The binder, an antibody Fv, covered a mostly helical surface of a DUF6922 domain-containing protein from Bacteroidota. Glutamine and asparagine side chains lay there among acidic residues, lysines and hydrophobic patches.

Target sequence: MEKNKIWFIHRILEYGLLRDWVFILKKYGIDEIAQIAINLKDLDKKTISLISVLSGVPKENFLCYNTEASNQKHWNLKKVNE

Starting binder: VH: DVQLQESGPSLVKPSQTLSLTCSVTGDSISAGYWSWIRKFPGNRLEYMGYVNYDGDTLYNPSLKSRISITRDTSKNQYYLDLNSVTTEDTATYYCANILNFYWGQGTLVTVSA VL: DIVLTQSPATLSVTPGNSVSLSCRASQSVSTSVHWYQQKSHESPRLLIKFSKKLASGIPSRFSGSGSGTDFTLSINSVETEDFGMYFCQQSFGRLYTFGGGTKLEIK

The predicted pose of the binder on its target:
Amino acid sequence: MEKNKIWFIHRILEYGLLRDWVFILKKYGIDEIAQIAINLKDLDKKTISLISVLSGVPKENFLCYNTEASNQKHWNLKKVNE
Amino acid sequence: DVQLQESGPSLVKPSQTLSLTCSVTGDSISAGYWSWIRKFPGNRLEYMGYVNYDGDTLYNPSLKSRISITRDTSKNQYYLDLNSVTTEDTATYYCANILNFYWGQGTLVTVSA
Amino acid sequence: DIVLTQSPATLSVTPGNSVSLSCRASQSVSTSVHWYQQKSHESPRLLIKFSKKLASGIPSRFSGSGSGTDFTLSINSVETEDFGMYFCQQSFGRLYTFGGGTKLEIK
């Protein structure tokens, strides 16, 4: 159930139409959506900007906004050998 | 239906590495975010960090040089390693999926000579 | 870090009376504050999520309010099972923080 909620919201944030966005905003509220979104790896900058404006969460708090790919990948690859 | 269970030693000597295991049932750690949180004597709670579905981590900056959170998806377990412990690391350690508000039962780890 | 300050540190109450517990954030966290109860030797139990949403299975005598920096947990007609520690937690940023707690004890 929780796996499906995160996946569903992520899909709407990436690919959803305006009506899909209205649906998840009414169902979950901006603060729950933002809590999920700031931890997602793959959001485009326009989506980050929109959620940031709606929630008040600064863009730099989003994982995928401030992560230098080389610096973050370097640390993670050395620690996660799977 | 989701359950998290901490396991590991209850006593660790200073300068050693504190190592704990969280066993997860009812959900797969290949999805979501899997955290460690500790509660010090005196009831202060500290979020330590997570490992996520891609194996990426976030660590509390106060612990970043000492902490490692890893996972084994084939065992549905994730782990805490805290290096170079001192008596100030004595705490009850919880594993948690905090985004979904699931907590383990906690395990007390005492650091003493 | 976002600091959460809970007050009072200890609250003595006679069962049947109502109480309010305060949590103040050092900066706005919108409605991203959650309340937990923790009894001795137990894990935290979620009471309220996102400031005011009652968690599943939690009695309606618990309620929450607030946004921005000031948040309140209210317990209407405290029962003996309600004594224990209460913590607030913020999820506005990725580095979560907790309040110092309020101990609710029998008067």
């Amino acid at each position: 159930m929780e796996k499906n909620k995160i996946w569903f919201i992520h899909r709407i944030l990436e690919y959803g139409l305006l009506r899909d966005w209205v649906f998840i905003l009414k169902k979950y509220g901006i603060d729950e959506i933002a809590q999920i979104a700031i931890n997602l790896k793959d959001l485009d900058k326009k989506t980050i900007s929109l959620i940031s404006v709606l929630s008040g969460v600064p863009k730099e708090n989003f994982l995928c906004y401030n992560t230098e790919a080389s610096n973050q990948k370097h640390w993670n690859l050395k620690k996660v050998n799977e | 239906d989701v359950q998290l269970q901490e396991s590991g030693p209850s006593l660790v000597k200073p300068s050693q590495t504190l190592s704990l295991t969280c066993s997860v049932t009812g959900d797969s750690i290949s999805a979501g975010y899997w955290s460690w949180i500790r509660k010090f004597p005196g009831n202060r709670l500290e979020y330590m960090g997570y490992v996520n579905y891609d194996g990426d981590t976030l660590y509390n900056p106060s612990l970043k040089s000492r902490i490692s959170i890893t996972r084994d998806t084939s065992k549905n377990q994730y782990y805490l390693d805290l290096n170079s412990v001192t008596t100030e690391d004595t705490a009850t350690y919880y594993c948690a999926n905090i985004l979904n508000f699931y907590w383990g039962q906690g395990t007390l780890v005492t650091v003493s000579a | 870090d976002i600091v959460l300050t809970q007050s009072p540190a200890t609250l003595s109450v006679t069962p049947g009376n109502s109480v309010s517990l305060s949590c103040r954030a050092s900066q706005s966290v919108s409605t991203s504050v959650h309340w937990y109860q923790q009894k001795s030797h137990e894990s935290p139990r979620l009471l309220i999520k996102f400031s005011k949403k009652l968690a599943s299975g939690i009695p309606s005598r618990f309620s929450g309010s607030g946004s921005g920096t000031d948040f309140t947990l209210s317990i209407n007609s405290v029962e003996t099972e309600d004594f224990g520690m209460y913590f607030c937690q913020q999820s506005f940023g990725r580095l979560y923080t907790f309040g110092g707690g309020t101990k609710l004890e029998i008067k």

Numbering ran sequentially along each chain, without an antibody scheme. Every structure here, and every gain, loss or lack of change, was estimated by computer rather than measured. Each mutant was built from and compared with the reference, the best design up to that point.

## Mutant 1

Heavy-chain Y59F came with light-chain S30T and F50L. Y59 had no stable contact, S30 hydrogen-bonded to target D31, and F50 rested against target D31 and E32. Predicted affinity fell, and the starting design stayed. No reliable bound structure emerged to show which mutation mattered.

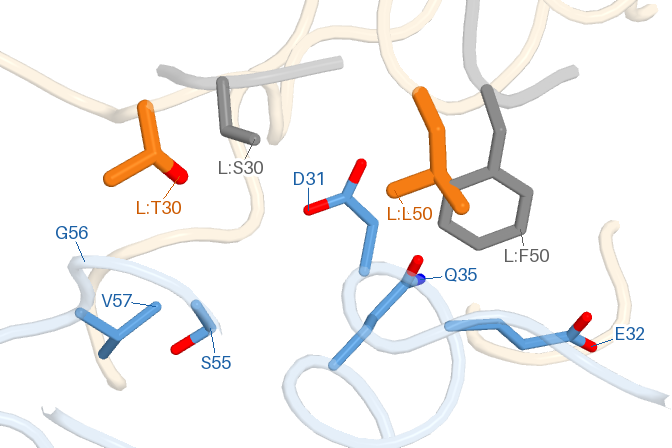
Light-chain F50L and S30T near target D31, E32 and S55, with old side chains gray, new ones orange and target residues blue. Here and below, any dashes link polar atoms that lie close in one sampled model; the description keeps to bonds found in a majority of the models.

## Mutant 2

Heavy-chain L99F replaced a CDR-H3 leucine that lay against target Q35. Predicted affinity increased, making this the reference. Phenylalanine reached both Q35 and N39, while the pose shifted and light-chain S91 lost its hydrogen bond to Q35. In this background, the broader ring probably covered the two target amides better.

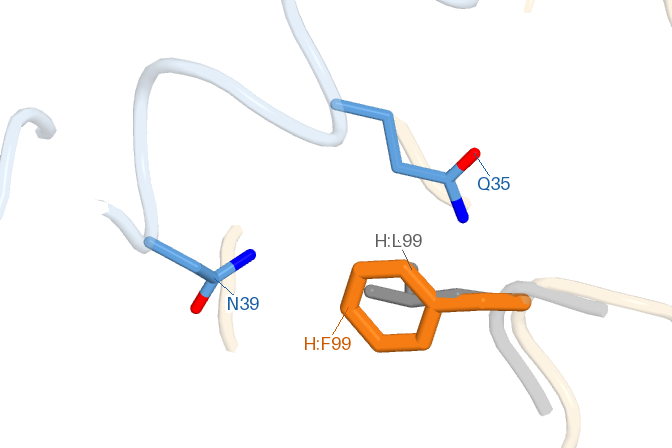
Heavy-chain L99F beside target Q35 and N39.

## Mutant 3

In CDR-H1, heavy-chain G32W put tryptophan where glycine had grazed target I6. The mutant was less likely to bind, by the model. Tryptophan contacted target K5 and I6 and hydrogen-bonded to the K3 backbone, but the binder moved, and light-chain K53 lost its bond to the target Y28 backbone. Accommodating the ring may have cost more than its contacts returned.

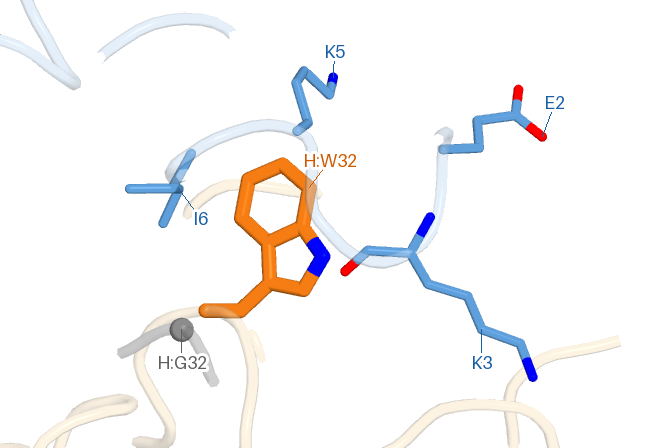
Heavy-chain G32W with target K3, K5 and I6.

## Mutant 4

Heavy-chain G32R and D54T accompanied light-chain F50Y. On the target, G32 had brushed I6, D54 had formed a salt bridge with K41, and F50 had covered D31 and E32. Predicted affinity decreased sharply, with no trustworthy pose. Removing the salt bridge was one possible cause, inseparable from the other changes.

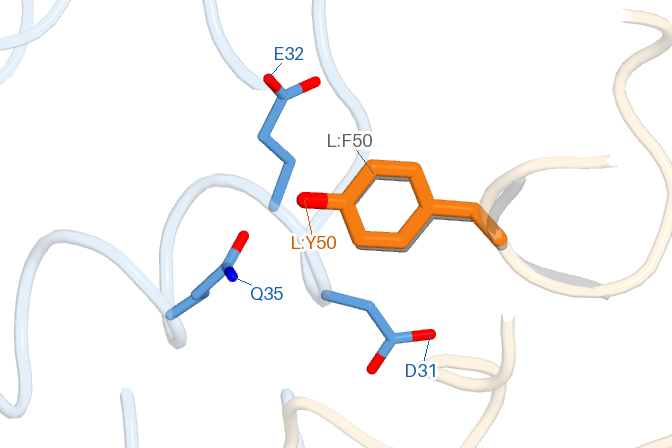
Light-chain F50Y overlaid on the reference pose, near target D31, E32 and Q35.

## Mutant 5

Light-chain S91N enlarged a CDR-L3 serine nestled against target Q35. It was predicted to weaken binding greatly. The binder could not be placed with confidence, so crowding by the longer side chain remained an inference.

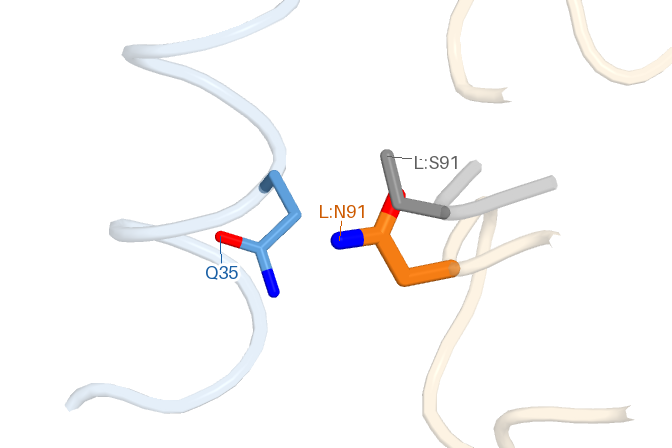
Light-chain S91N beside target Q35.

## Mutant 6

Light-chain F50L, now alone, removed the CDR-L2 ring lying over target D31 and E32. Predicted affinity fell steeply. There was no dependable structure, but branched leucine plausibly fitted this stretch of helix less well than a flat ring.

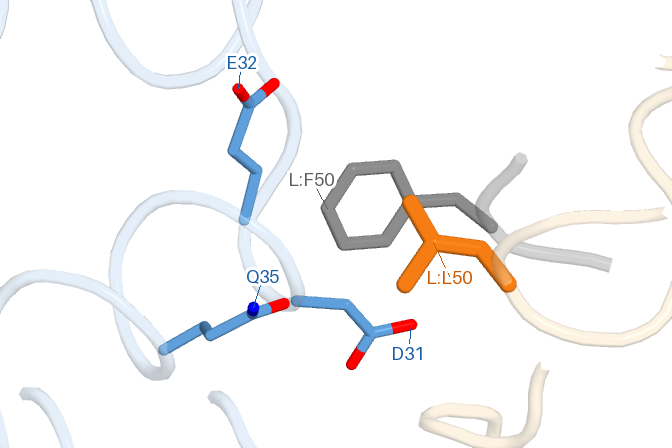
Light-chain F50L with target D31, E32 and Q35.

## Mutant 7

Heavy-chain D56G was combined with light-chain S32Y and S91A. D56 had paired with target K41, S32 had skimmed target D31, and S91 had touched target Q35. Predicted affinity decreased. Glycine lost the salt bridge, alanine scarcely reached Q35, and tyrosine hydrogen-bonded to D31 and contacted target V57. In the shifted pose, light-chain S30 and T31 lost their bonds to D31, perhaps a poor trade, though no single mutation could be blamed.

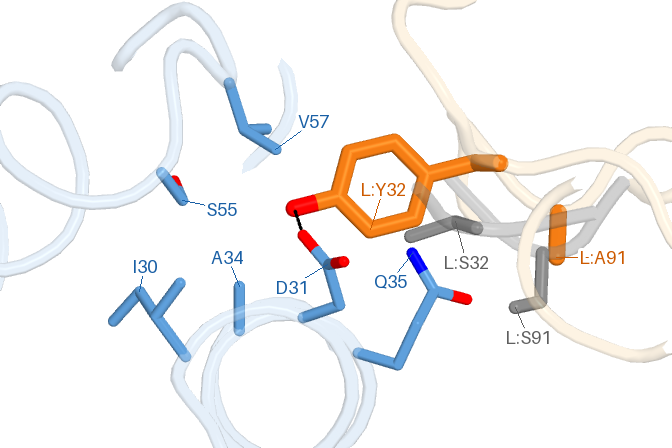
Light-chain S32Y and S91A near target D31, Q35 and V57.

## Mutant 8

Light-chain S91L substituted leucine for the serine next to target Q35. By the model, this mutant was far less likely to bind, and its pose was unresolved. Polar and hydrophobic enlargements had now fared alike, suggesting limited room.

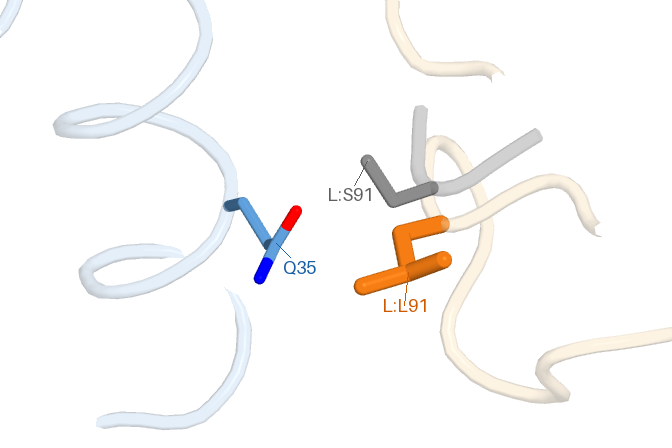
Light-chain S91L beside target Q35.

## Mutant 9

Heavy-chain Y33F removed the hydroxyl from a CDR-H1 tyrosine that contacted target I6 and N39 and hydrogen-bonded to the N39 backbone. Predicted affinity rose markedly, and the mutation was carried forward. The ring kept its packing without the bond. As the pose adjusted, heavy-chain Y53 reached target L40, while heavy-chain F99 contacted target I36 and bonded through its backbone to target K5. The hydroxyl may have held the binder away from a better overall fit.

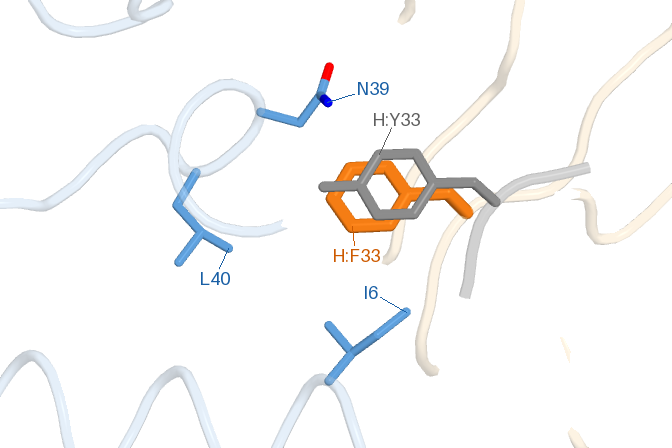
Heavy-chain Y33F among target I6, N39 and L40.

## Mutant 10

Heavy-chain A31S joined light-chain T31S and S32Q. A31 had no lasting contact, T31 hydrogen-bonded to target D31, and S32 only grazed it. Together they were predicted to strengthen binding, and all entered the reference.

Heavy-chain S31 still lacked a stable contact, and light-chain S31 gave up the threonine's bonds, but light-chain Q32 bonded to the target D31 backbone. Light-chain S30 switched to the target S55 backbone, and light-chain F50 and F92 gained contacts with target Q35 and N61, respectively. This rearranged network may have helped, although no mutation was isolated.

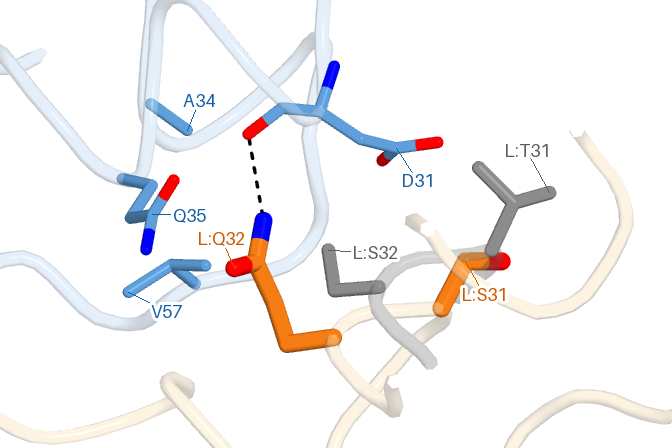
Light-chain S32Q and T31S near target D31, A34 and Q35.

## Mutant 11

Heavy-chain D56M removed a CDR-H2 charge paired with target K41. Predicted affinity was essentially unchanged, so the reference stayed. Methionine lay against the lysine, and either this packing compensated or the salt bridge had contributed little.

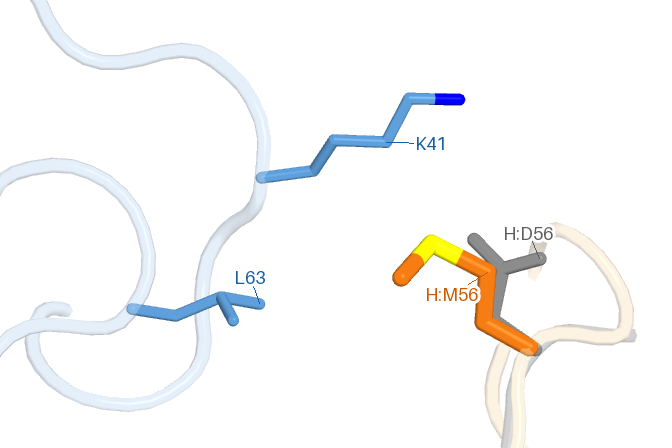
Heavy-chain D56M with target K41 and L63.

## Mutant 12

Heavy-chain D56G deleted that same partner of target K41 outright. Again predicted affinity held about level, and aspartate was retained. Glycine made no persistent contact, suggesting the bridge was dispensable, perhaps because heavy-chain D54 also paired with K41.

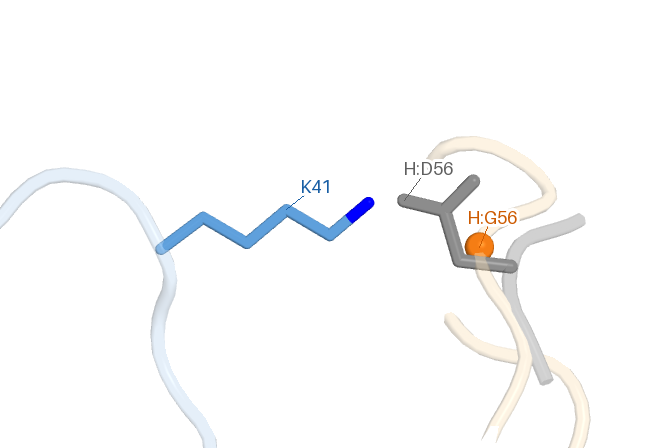
Heavy-chain D56G beside target K41.

## Mutant 13

Light-chain F50I replaced the ring that now spanned target D31, E32 and Q35. A large decrease in predicted affinity followed. Isoleucine touched the same residues, but the pose changed. Despite some new contacts, heavy-chain F33 left target I6 and N39, and heavy-chain Y50 lost its bond to N39. The light-chain ring's shape apparently helped seat the heavy chain too.

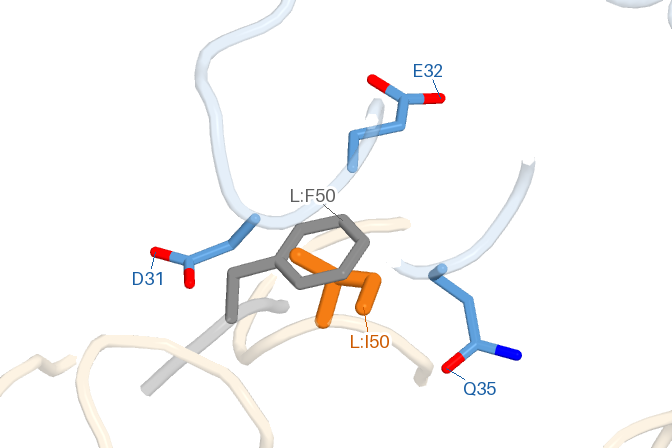
Light-chain F50I against target D31, E32 and Q35.

## Mutant 14

Heavy-chain Y53H and F99H came with light-chain R94Q. On the target, Y53 had touched H10 and L40; F99 had engaged K5, I6, Q35, I36 and N39; and R94 had met I38, N39, N61 and L63. The combination was predicted to weaken binding substantially.

H53 made no steady contact, H99 kept only Q35, and Q94 lost N39. Heavy-chain D54 also lost its bridge to target K41. Smaller, more polar rings probably covered the hydrophobic patches poorly, but the mutations' effects could not be separated.

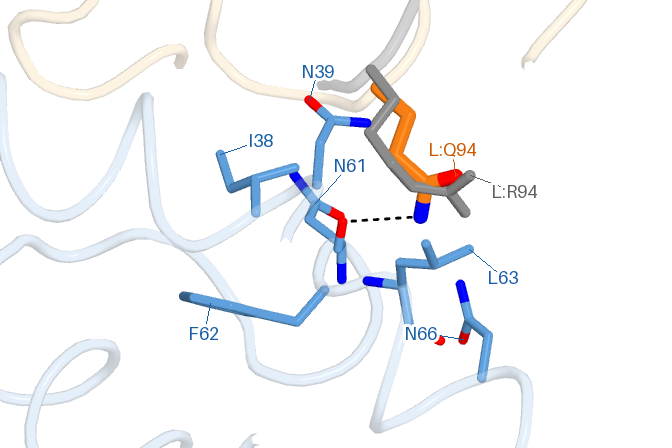
Light-chain R94Q near target I38, N39, N61 and L63.

## Mutant 15

Heavy-chain G26Q was tested with light-chain F50K and F92N. On the target, G26 had brushed K3, F50 had covered D31, E32 and Q35, and F92 had contacted V57, P58 and N61. Predicted affinity fell heavily, leaving no credible pose. Losing both aromatic surfaces may have outweighed any attraction between lysine and the target's acids.

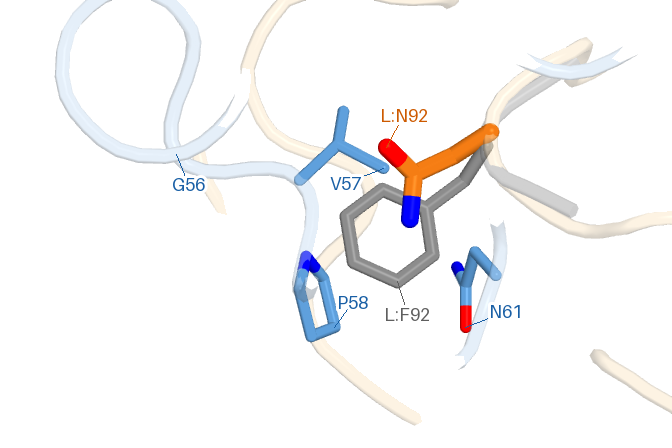
Light-chain F92N overlaid on the reference pose, near target V57, P58 and N61.

## Mutant 16

Heavy-chain F99L restored leucine where phenylalanine touched target K5, I6, Q35, I36 and N39. Predicted affinity stayed about the same, and the reference kept phenylalanine. Leucine retained only I6 and Q35, and heavy-chain Y50 let go of N39. New hydrogen bonds from light-chain S91 to Q35 and light-chain Y96 to N39 may have compensated.

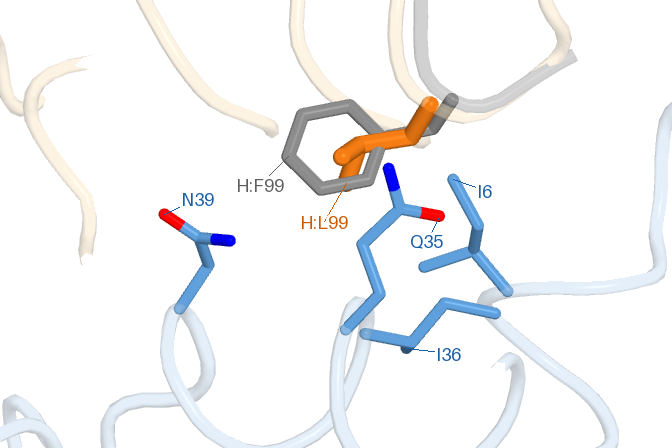
Heavy-chain F99L among target I6, Q35, I36 and N39.

## Mutant 17

Heavy-chain I98L changed a CDR-H3 isoleucine that only just reached target Q35. This mutant was more likely to bind, by the model, and became the reference. The leucine's backbone hydrogen-bonded to Q35, as did light-chain Y96. Moving the side-chain branch away from the backbone may have let the loop settle better.

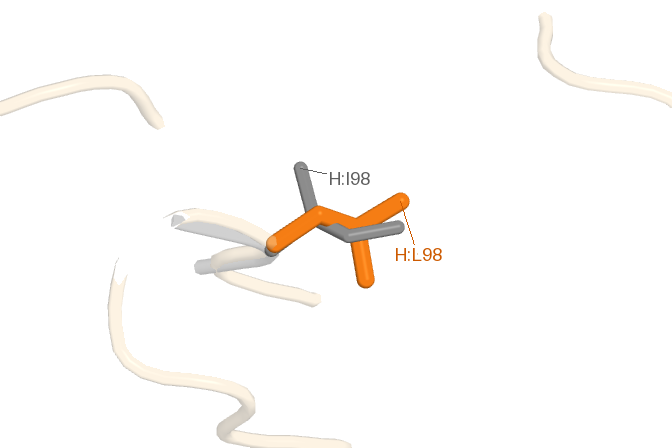
Close-up of heavy-chain I98L.

## Mutant 18

Heavy-chain F99L was repeated beside the new L98, again replacing the residue that engaged target K5, I6, Q35, I36 and N39. This time predicted affinity decreased. Leucine kept all those partners except N39, but heavy-chain Y50 also lost N39, and heavy-chain L98 lost its bond to Q35. The ring's value seemed to depend on its neighbor.

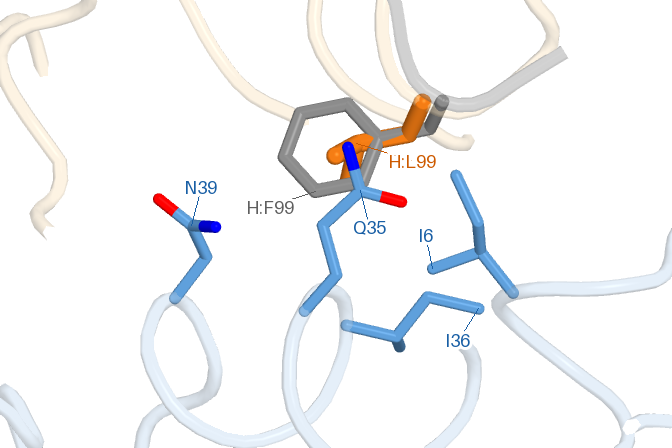
Heavy-chain F99L with target I6, Q35, I36 and N39.

## What the predictions favored

Mutant 17 was the best overall, with predicted affinity far above the start and a confidently modelled interface. It carried heavy-chain A31S, Y33F, I98L and L99F, and light-chain T31S and S32Q.

Final binder: VH: DVQLQESGPSLVKPSQTLSLTCSVTGDSISSGFWSWIRKFPGNRLEYMGYVNYDGDTLYNPSLKSRISITRDTSKNQYYLDLNSVTTEDTATYYCANLFNFYWGQGTLVTVSA VL: DIVLTQSPATLSVTPGNSVSLSCRASQSVSSQVHWYQQKSHESPRLLIKFSKKLASGIPSRFSGSGSGTDFTLSINSVETEDFGMYFCQQSFGRLYTFGGGTKLEIK

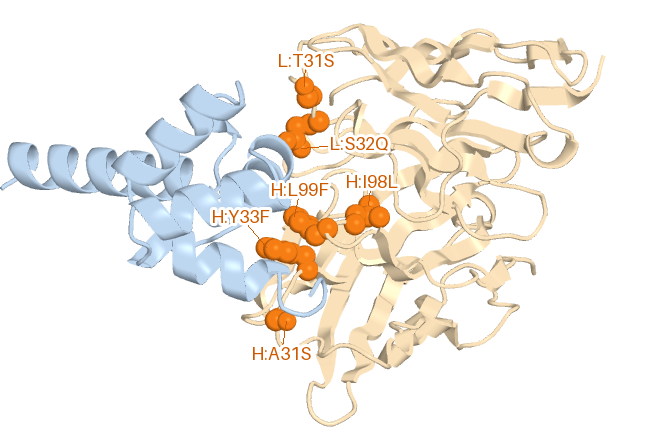
The final complex, with target pale blue, binder pale orange and side chains that differ from the start as orange spheres.

The predictions favored aromatic packing around the helix bearing target Q35 and N39. That meant phenylalanine over tyrosine at heavy-chain 33, leucine and phenylalanine together at heavy-chain 98 and 99, and phenylalanine at light-chain 50, even against acidic residues. Support for the rings of heavy-chain Y53 and light-chain F92, and for the long side chains of light-chain Q32 and R94, came only from combined mutations.

Polar contacts completed the preferred model, with heavy-chain Y50 bonded to target N39, light-chain Y96 to target Q35, and heavy-chain D54 paired with target K41. Heavy-chain 56 tolerated losing its charge. The predictions argued against enlarging light-chain S91, adding bulk at heavy-chain G32, or exchanging light-chain F50 for a branched aliphatic side chain.